Engineer: The target is a DUF2835 domain-containing protein from Gammaproteobacteria, possibly just one domain of it, and the binder is a nanobody.

Target sequence: MQHIIVDISITPEEWVKLYQGVARDVHARARDGRSVRFPARILSPFFLRDGIHGAFRISFDANGKFQTVDRL

Starting nanobody: EVQLVESGGGLVQPGGSLRLSCTASGMIPDLNLMGWYRQAPGNQRELAATIFSYGSPVYADSVKGRFTISRDKNTVYLQMNSLKPEDTAVYYCHLLLFRRGGPADEYWGQGTQVTVSS

In silico complex, binder last:
């Protein structure tokens, strides 16, 4: 299991567009430069009136598949 | 228990209008989205329009300018004007509830058939 840190800043309207999208994924660039993709639904616990903002730890397996997201 | 009650579908000719309504009952947190998704035969369910509890609407490009979503507390309305055959679908009321510290809850209505045909 590997971890990366991403800074997320998604407005409410941007989140709705991701939520309705075909893949329904957030694409993010980690602080170490790696790209990561994970389901938008995973971020719903962090959704507030101003959207989703903060630093998050993304966990993924050896094949690069998403496992979990935790707020730091 | 959260429940959704939908109404307003039917058969109309091209260029016609329909108005859908949906009321959510139960314990509804202040931060939520209510709106309409639609599903035509052979297609995936797609957003038509949704509106935040604080009144900010979001529309699919395919309906922008023809559909208007509005909201009075826990009742949402979809005014559908200039209807086209491609708007034919089952329209599902959708409620998304954001909960502190947990995953969002989704609720779906039973669906209302809208048919646009000569």
């Amino acid at each position: 299991m590997q971890h990366i840190i991403v800074d997320i800043s998604i407005t409410p309207e941007e989140w709705v567009k991701l939520y309705q999208g075909v893949a329904r994924d957030v694409h993010a660039r980690a602080r170490d430069g790696r790209s990561v993709r994970f389901p938008a639904r995973i971020l719903s616990p962090f959704f507030l009136r101003d959207g989703i903002h903060g630093a998050f730890r993304i966990s993924f397996d050896a094949n690069g598949k998403f496992q979990t997201v935790d707020r730091l | 228990e959260v429940q959704l009650v939908e109404s307003g579908g039917g058969l109309v000719q091209p260029g016609g209008s329909l108005r859908l309504s949906c009321t959510a009952s139960g314990m509804i947190p202040d931060l939520n989205l209510m709106g309409w998704y639609r599903q035509a035969p052979g297609n995936q369910r797609e957003l038509a329009a949704t509106i935040f509890s604080y009144g900010s609407p979001v529309y699919a490009d395919s309906v922008k300018g023809r559909f208007t979503i509005s909201r009075d507390k826990n009742t949402v309305y979809l005014q559908m004007n200039s209807l086209k055959p491609e708007d034919t679908a089952v329209y599902y009321c959708h409620l998304l509830l954001f909960r502190r510290g947990g995953p969002a809850d989704e609720y779906w209505g039973q669906g209302t058939q809208v048919t646009v045909s000569s």

What site are we looking at?

Analyst: It spans target P12, E13, W15, V16, Y19, Q20, R41 and S44 in helices, and R24, P45, F47, L48 and R49 in loops. Numbering runs sequentially along each chain, without an antibody scheme. All structures, and all verdicts on whether a mutation helps, hurts or makes no difference, are computed rather than measured. Each variant is built on and compared with the incumbent, the best design so far. The starting nanobody has no reliable placement on the target.

Engineer: What does L31→Y/Y54→F/D105→G do, with one mutation in each CDR?

Analyst: Predicted binding is reduced. The variant adds a ring in CDR1, removes a hydroxyl in CDR2 and drops a charge in CDR3. Neither it nor the start docks convincingly, so contacts cannot explain the loss.

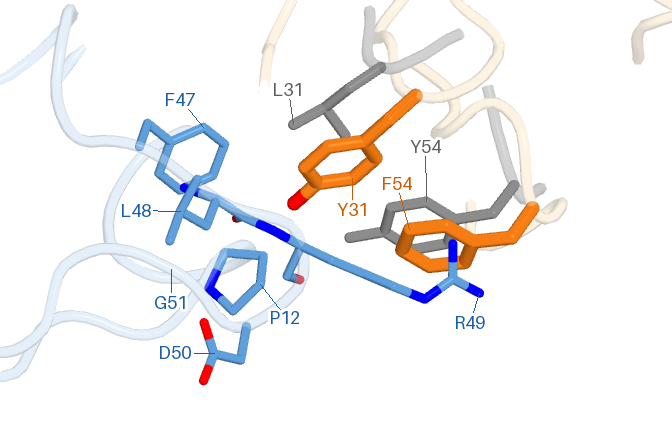
L31→Y/Y54→F near target P12, F47, L48 and R49, with old side chains gray, new ones orange and target residues blue. Here and below, any dashes link polar atoms that lie close in one sampled model; the text counts only contacts that most of the models share.

Engineer: And A104→N, in CDR3?

Analyst: It comes out behind in the prediction. A methyl gives way to a larger, polar amide, but the nanobody's placement stays uncertain, and so does the cause.

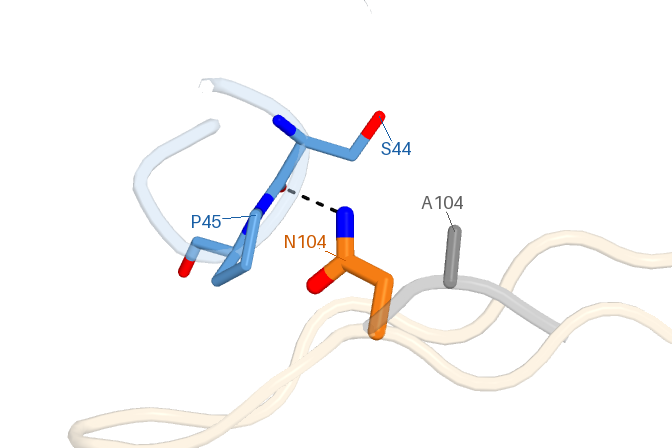
A104→N beside target S44 and P45.

Engineer: What about Y54→F alone?

Analyst: The modelled interaction gets stronger, and this becomes the incumbent. The nanobody now has a defined placement, with its F54 against target P12 and R49. Only a hydroxyl is removed, which suggests that a plain ring better suits proline and the hydrocarbon stretch of arginine. The earlier triple mutation hid this benefit.

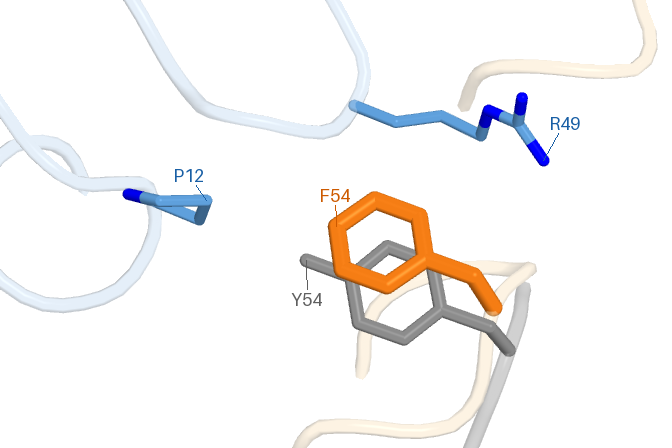
Y54→F with target P12 and R49.

Engineer: Nearby in CDR2, how does F52→I fare?

Analyst: It is predicted to weaken binding severely. Binder F52 lies against target P12, V16 and F47, and with isoleucine the docking becomes unreliable. Hydrophobicity alone seems insufficient, as a smaller, branched side chain probably cannot span that patch as the ring does.

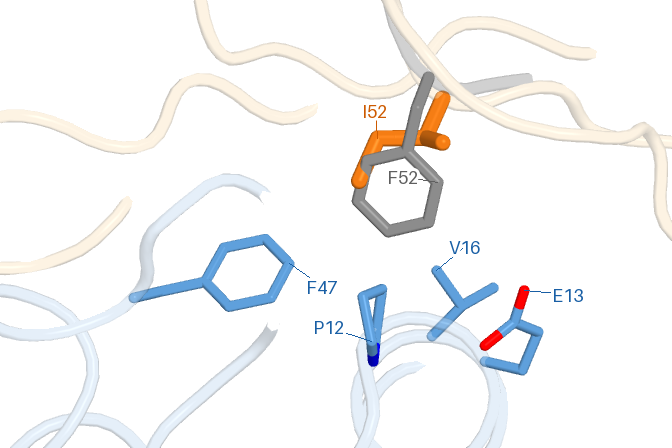
F52→I among target P12, E13, V16 and F47.

Engineer: What happens with G102→Q in CDR3?

Analyst: Predicted binding is improved, and the mutation is kept. Like the glycine, glutamine only grazes target S44 and P45. Its neighbors make the gains: binder G101 forms a backbone-to-backbone hydrogen bond with target P45, and binder P103 settles against target R41. Replacing a flexible glycine may favor a loop shape that fits.

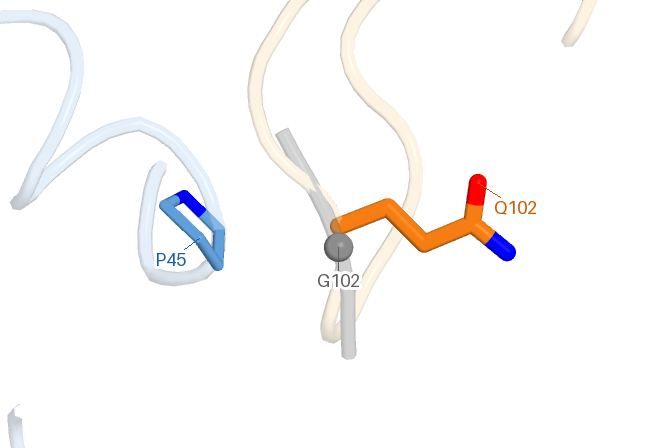
G102→Q next to target P45.

Engineer: And V58→Y/R100→I/P103→E, across CDR2 and CDR3?

Analyst: Predicted binding is essentially unchanged, so the incumbent stays. Where valine meets target V16, binder Y58 also reaches E13, K17 and Q20. Binder I100 rests on target L48, which arginine only brushes, and binder E103 adds a salt bridge to target R41. The extra contacts bring no net gain, perhaps because burying polar groups has a cost.

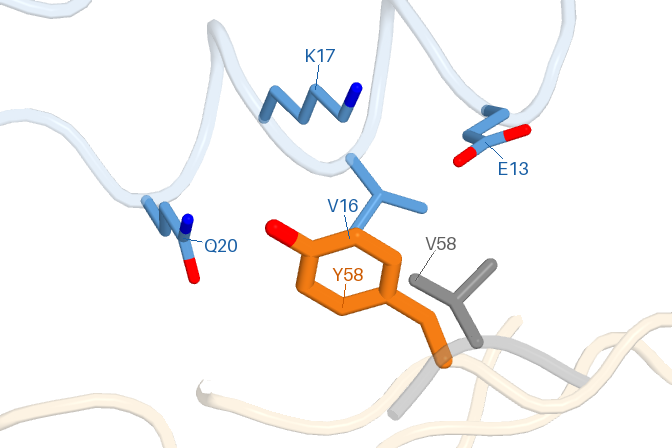
V58→Y with target E13, V16, K17 and Q20.

Engineer: What does A104→H do?

Analyst: It is predicted to destabilize the complex greatly. Binder A104 hydrogen-bonds through its backbone to target R41 and S44, whereas the histidine variant has no dependable placement. A ring may be too bulky where the backbone comes so close.

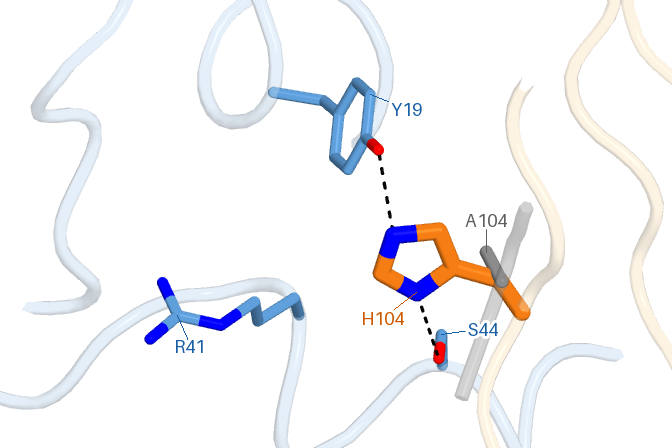
A104→H near target Y19, R41 and S44.

Engineer: How about L96→F/Q102→I/A104→S, all in CDR3?

Analyst: The modelled interaction gets weaker. Binder position 96 still contacts target W15 and Y19, and 102 remains peripheral. Serine keeps the backbone bond to target S44 and adds another hydrogen bond there, but loses the one to R41. The bond from binder G101 to target P45 also goes. The loop may have shifted, though no single mutation can be blamed.

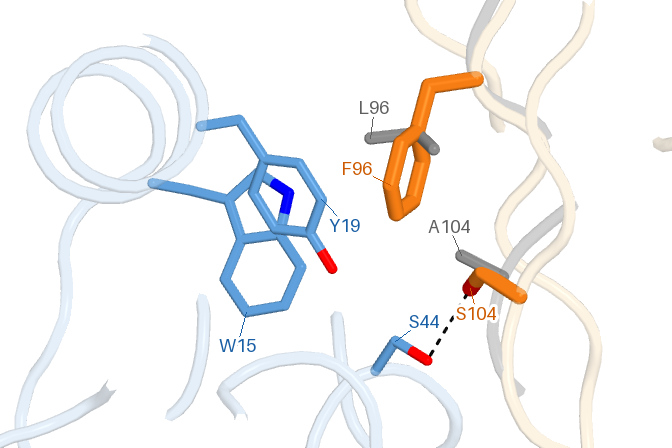
L96→F/A104→S with target W15, Y19 and S44.

Engineer: Back in CDR2, what about S56→F?

Analyst: It comes out about level in the prediction and is not adopted. Serine has no lasting contact, while phenylalanine lies against target P12 and E13. That added surface brings no clear benefit in this background.

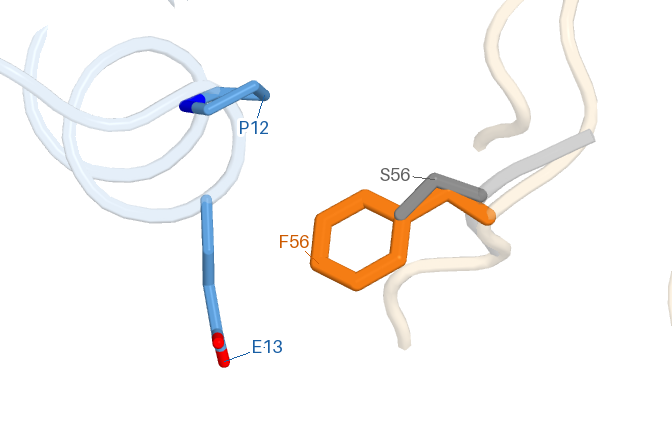
S56→F beside target P12 and E13.

Engineer: And L31→V/R99→Y/G101→R, in CDR1 and CDR3?

Analyst: This is predicted to weaken binding. Binder L31 touches target F47 and L48, but the shorter valine reaches only F47. Binder Y99 merely skims the surface, and R101 lacks glycine's backbone bond to target P45. Either loss could matter, and new contacts from binder F54, V58 and F98 do not compensate.

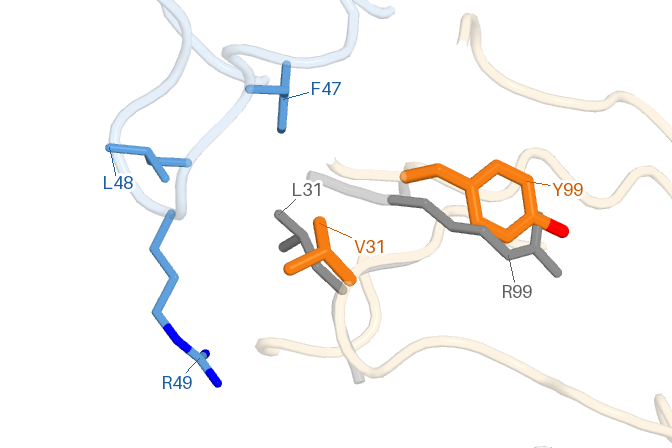
L31→V/R99→Y near target F47, L48 and R49.

Engineer: What comes of S56→F/P57→A/A104→V?

Analyst: The combination is predicted to stabilize the complex, and all three mutations are carried forward. Binder F56 meets target E13, while position 57 makes no steady contact before or after. Binder V104 loses the backbone bond to target R41, but keeps the one to S44 and now packs against that residue too. Valine may fit snugly, and removing proline may relax CDR2, but their effects are not separated.

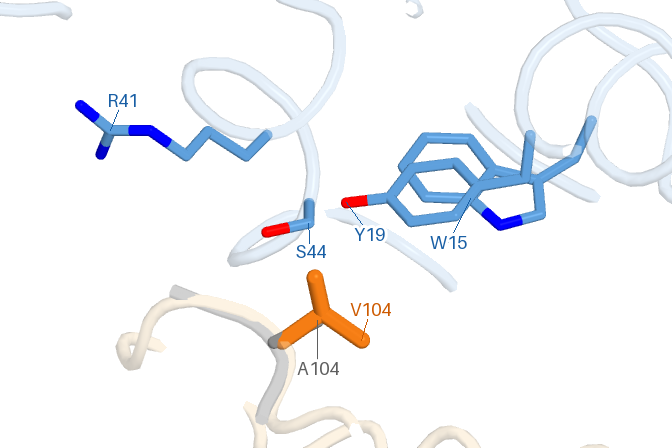
A104→V among target W15, Y19, R41 and S44.

Engineer: How does F54→Y/Q102→K/E106→D compare?

Analyst: It falls far behind in the prediction. Binder Y54 hydrogen-bonds to the backbone of target R49 but leaves P12, and binder K102 stays marginal. In CDR3, shortening E106 to aspartate trades a salt bridge with target R24 for a hydrogen bond and packing with target Y19. The lost bridge and the restored hydroxyl are both plausible causes, and the latter fits the earlier preference for phenylalanine.

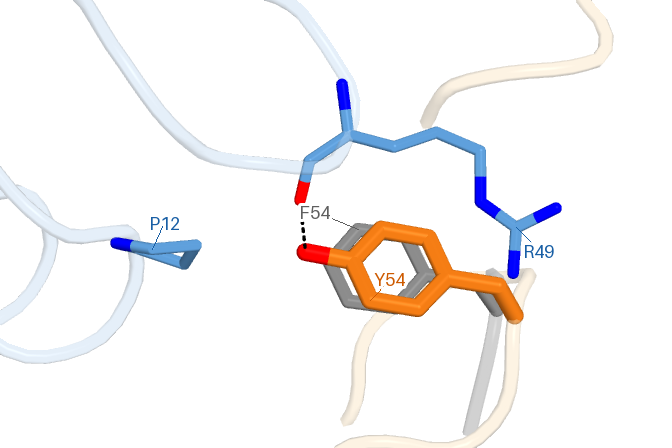
F54→Y with target P12 and R49.

Engineer: What about L31→Y by itself?

Analyst: Predicted binding is sharply reduced. Leucine sits against target F47 and L48, and with tyrosine the nanobody can no longer be placed with confidence. A large ring with a polar tip probably fits this hydrophobic spot poorly.

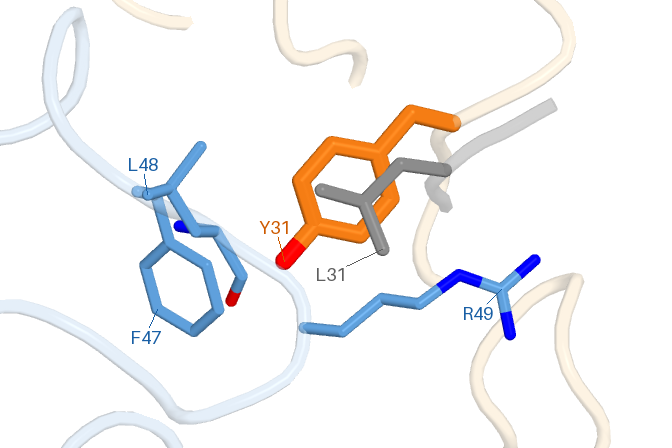
L31→Y beside target F47, L48 and R49.

Engineer: And the reversion F56→S?

Analyst: The modelled interaction weakens. Serine hydrogen-bonds to target E13 in place of the ring's packing. Binder E106 gains a hydrogen bond to target Y19, but binder T50 loses contact with target V16. So phenylalanine helps here although it is neutral earlier, which suggests that its value depends on binder A57, V104 or both.

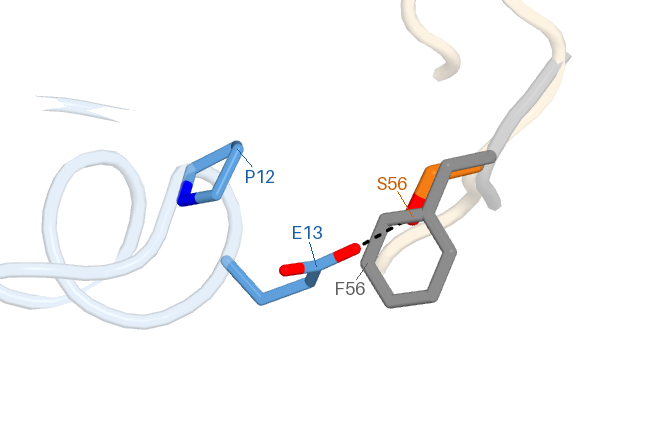
F56→S next to target P12 and E13.

Engineer: What does F56→R/F98→I/R100→V do?

Analyst: It is predicted to destabilize the complex severely. In the incumbent, F56 contacts target E13, F98 contacts target W15 and F47, and R100 contacts target L48. The variant finds no convincing arrangement. Losing the aromatic packing of binder F98 is a plausible cause, but it is not isolated.

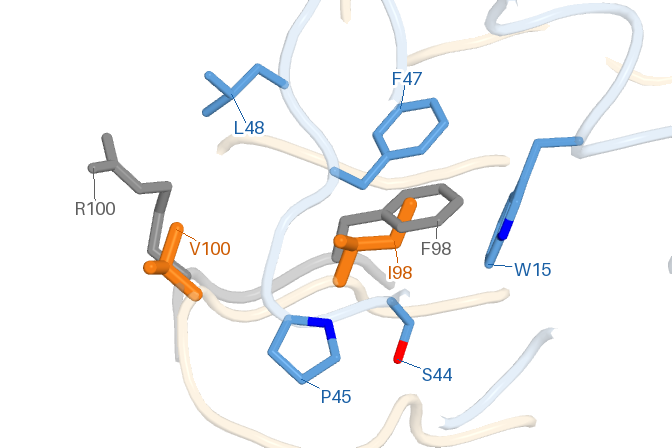
F98→I/R100→V with target W15, S44, P45, F47 and L48.

Engineer: And T50→N/R99→Y/P103→R, in CDR2 and CDR3?

Analyst: The modelled interaction gets much weaker. Binder T50 rests on target V16, while binder R99 and P103 make only glancing contact around target P45. The variant's docking is too uncertain to interpret. Asparagine may suit the valine poorly, or losing proline may loosen CDR3.

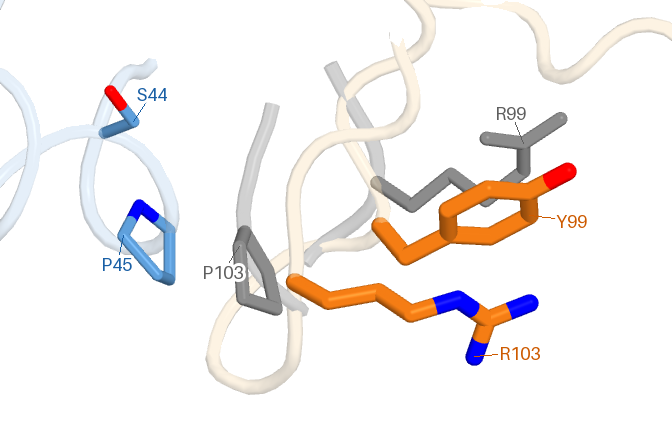
R99→Y/P103→R near target S44 and P45.

Engineer: How does L31→F fare?

Analyst: Predicted binding drops steeply. Phenylalanine still contacts target F47 and L48, as leucine does, but binder F54 comes off target P12. The ring may displace the neighboring loop. Together with the tyrosine result, this points to size or shape as the problem, beyond any effect of a hydroxyl.

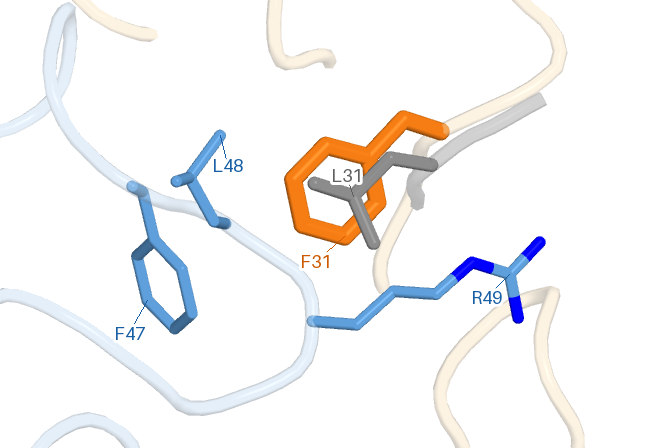
L31→F with target F47, L48 and R49.

Engineer: What about V104→Y?

Analyst: It is predicted to weaken binding greatly. Valine's backbone bond and packing with target S44 both vanish, and tyrosine finds no steady partner, although binder R100 gains contact with target P45. As with histidine, a ring probably keeps this part of CDR3 from approaching closely.

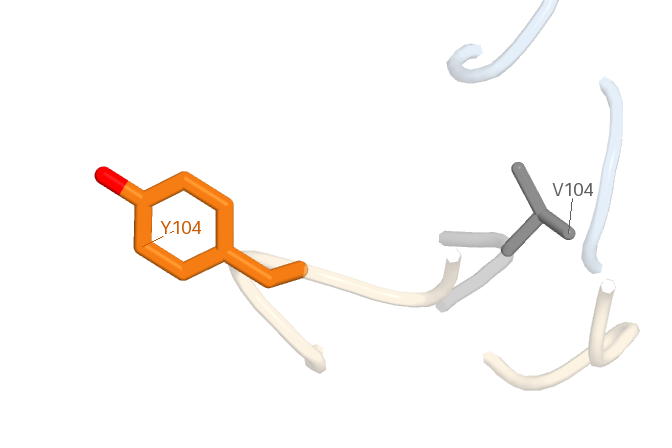
V104→Y, with the old binder laid onto the new pose and no target residue close enough to draw.

Engineer: And L31→I/Q102→N/V104→L?

Analyst: This comes out far behind in the prediction, conservative as the mutations look. Binder I31 retains target F47 and L48, but binder N102 and L104 have no stable contacts, so the backbone bond to target S44 is gone. Added packing from binder F54 and R100 does not make up for it. Leucine may already be too large at 104, though the other mutations could contribute.

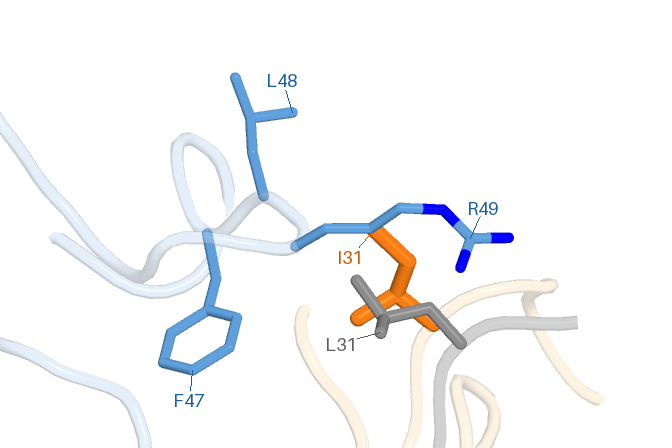
L31→I beside target F47, L48 and R49.

Engineer: Which design is best overall?

Analyst: The one carrying Y54→F/S56→F/P57→A/G102→Q/A104→V. Its predicted binding is greatly improved over the start, with moderate confidence in the modelled interface.

Its sequence: EVQLVESGGGLVQPGGSLRLSCTASGMIPDLNLMGWYRQAPGNQRELAATIFSFGFAVYADSVKGRFTISRDKNTVYLQMNSLKPEDTAVYYCHLLLFRRGQPVDEYWGQGTQVTVSS

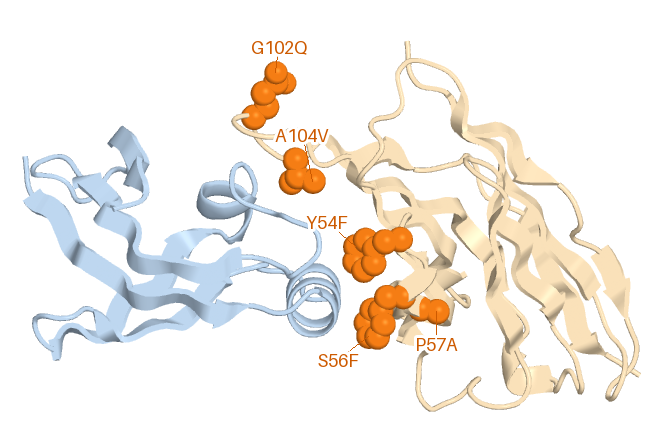
The whole final complex, with the target pale blue, the binder pale orange and side chains that differ from the start as orange spheres.

Engineer: So what does this target want from a binder?

Analyst: The predictions favor a closely fitted, largely hydrophobic face. Binder F52 covers target P12, V16 and F47, binder F54 meets target P12 and R49, and binder L31 fits target F47 and L48. Single mutations support each of these choices, and also F56 against target E13 in the final background.

Other contacts are not tested individually. Binder F98 lies on target W15 and F47, and binder L96 on target Y19. Binder L33, T50 and V58 surround target V16, framework Y37 and L47 meet target Q20, and binder E106 pairs with target R24.

In CDR3, the predictions favor backbone hydrogen bonds from binder G101 and V104 to target P45 and S44, respectively, with glutamine at 102 and a compact side chain, valine or alanine, at 104. They disfavor rings at binder positions 31 and 104, isoleucine at 52 and tyrosine at 54, and they do not reliably reward a variant just for touching more of the target.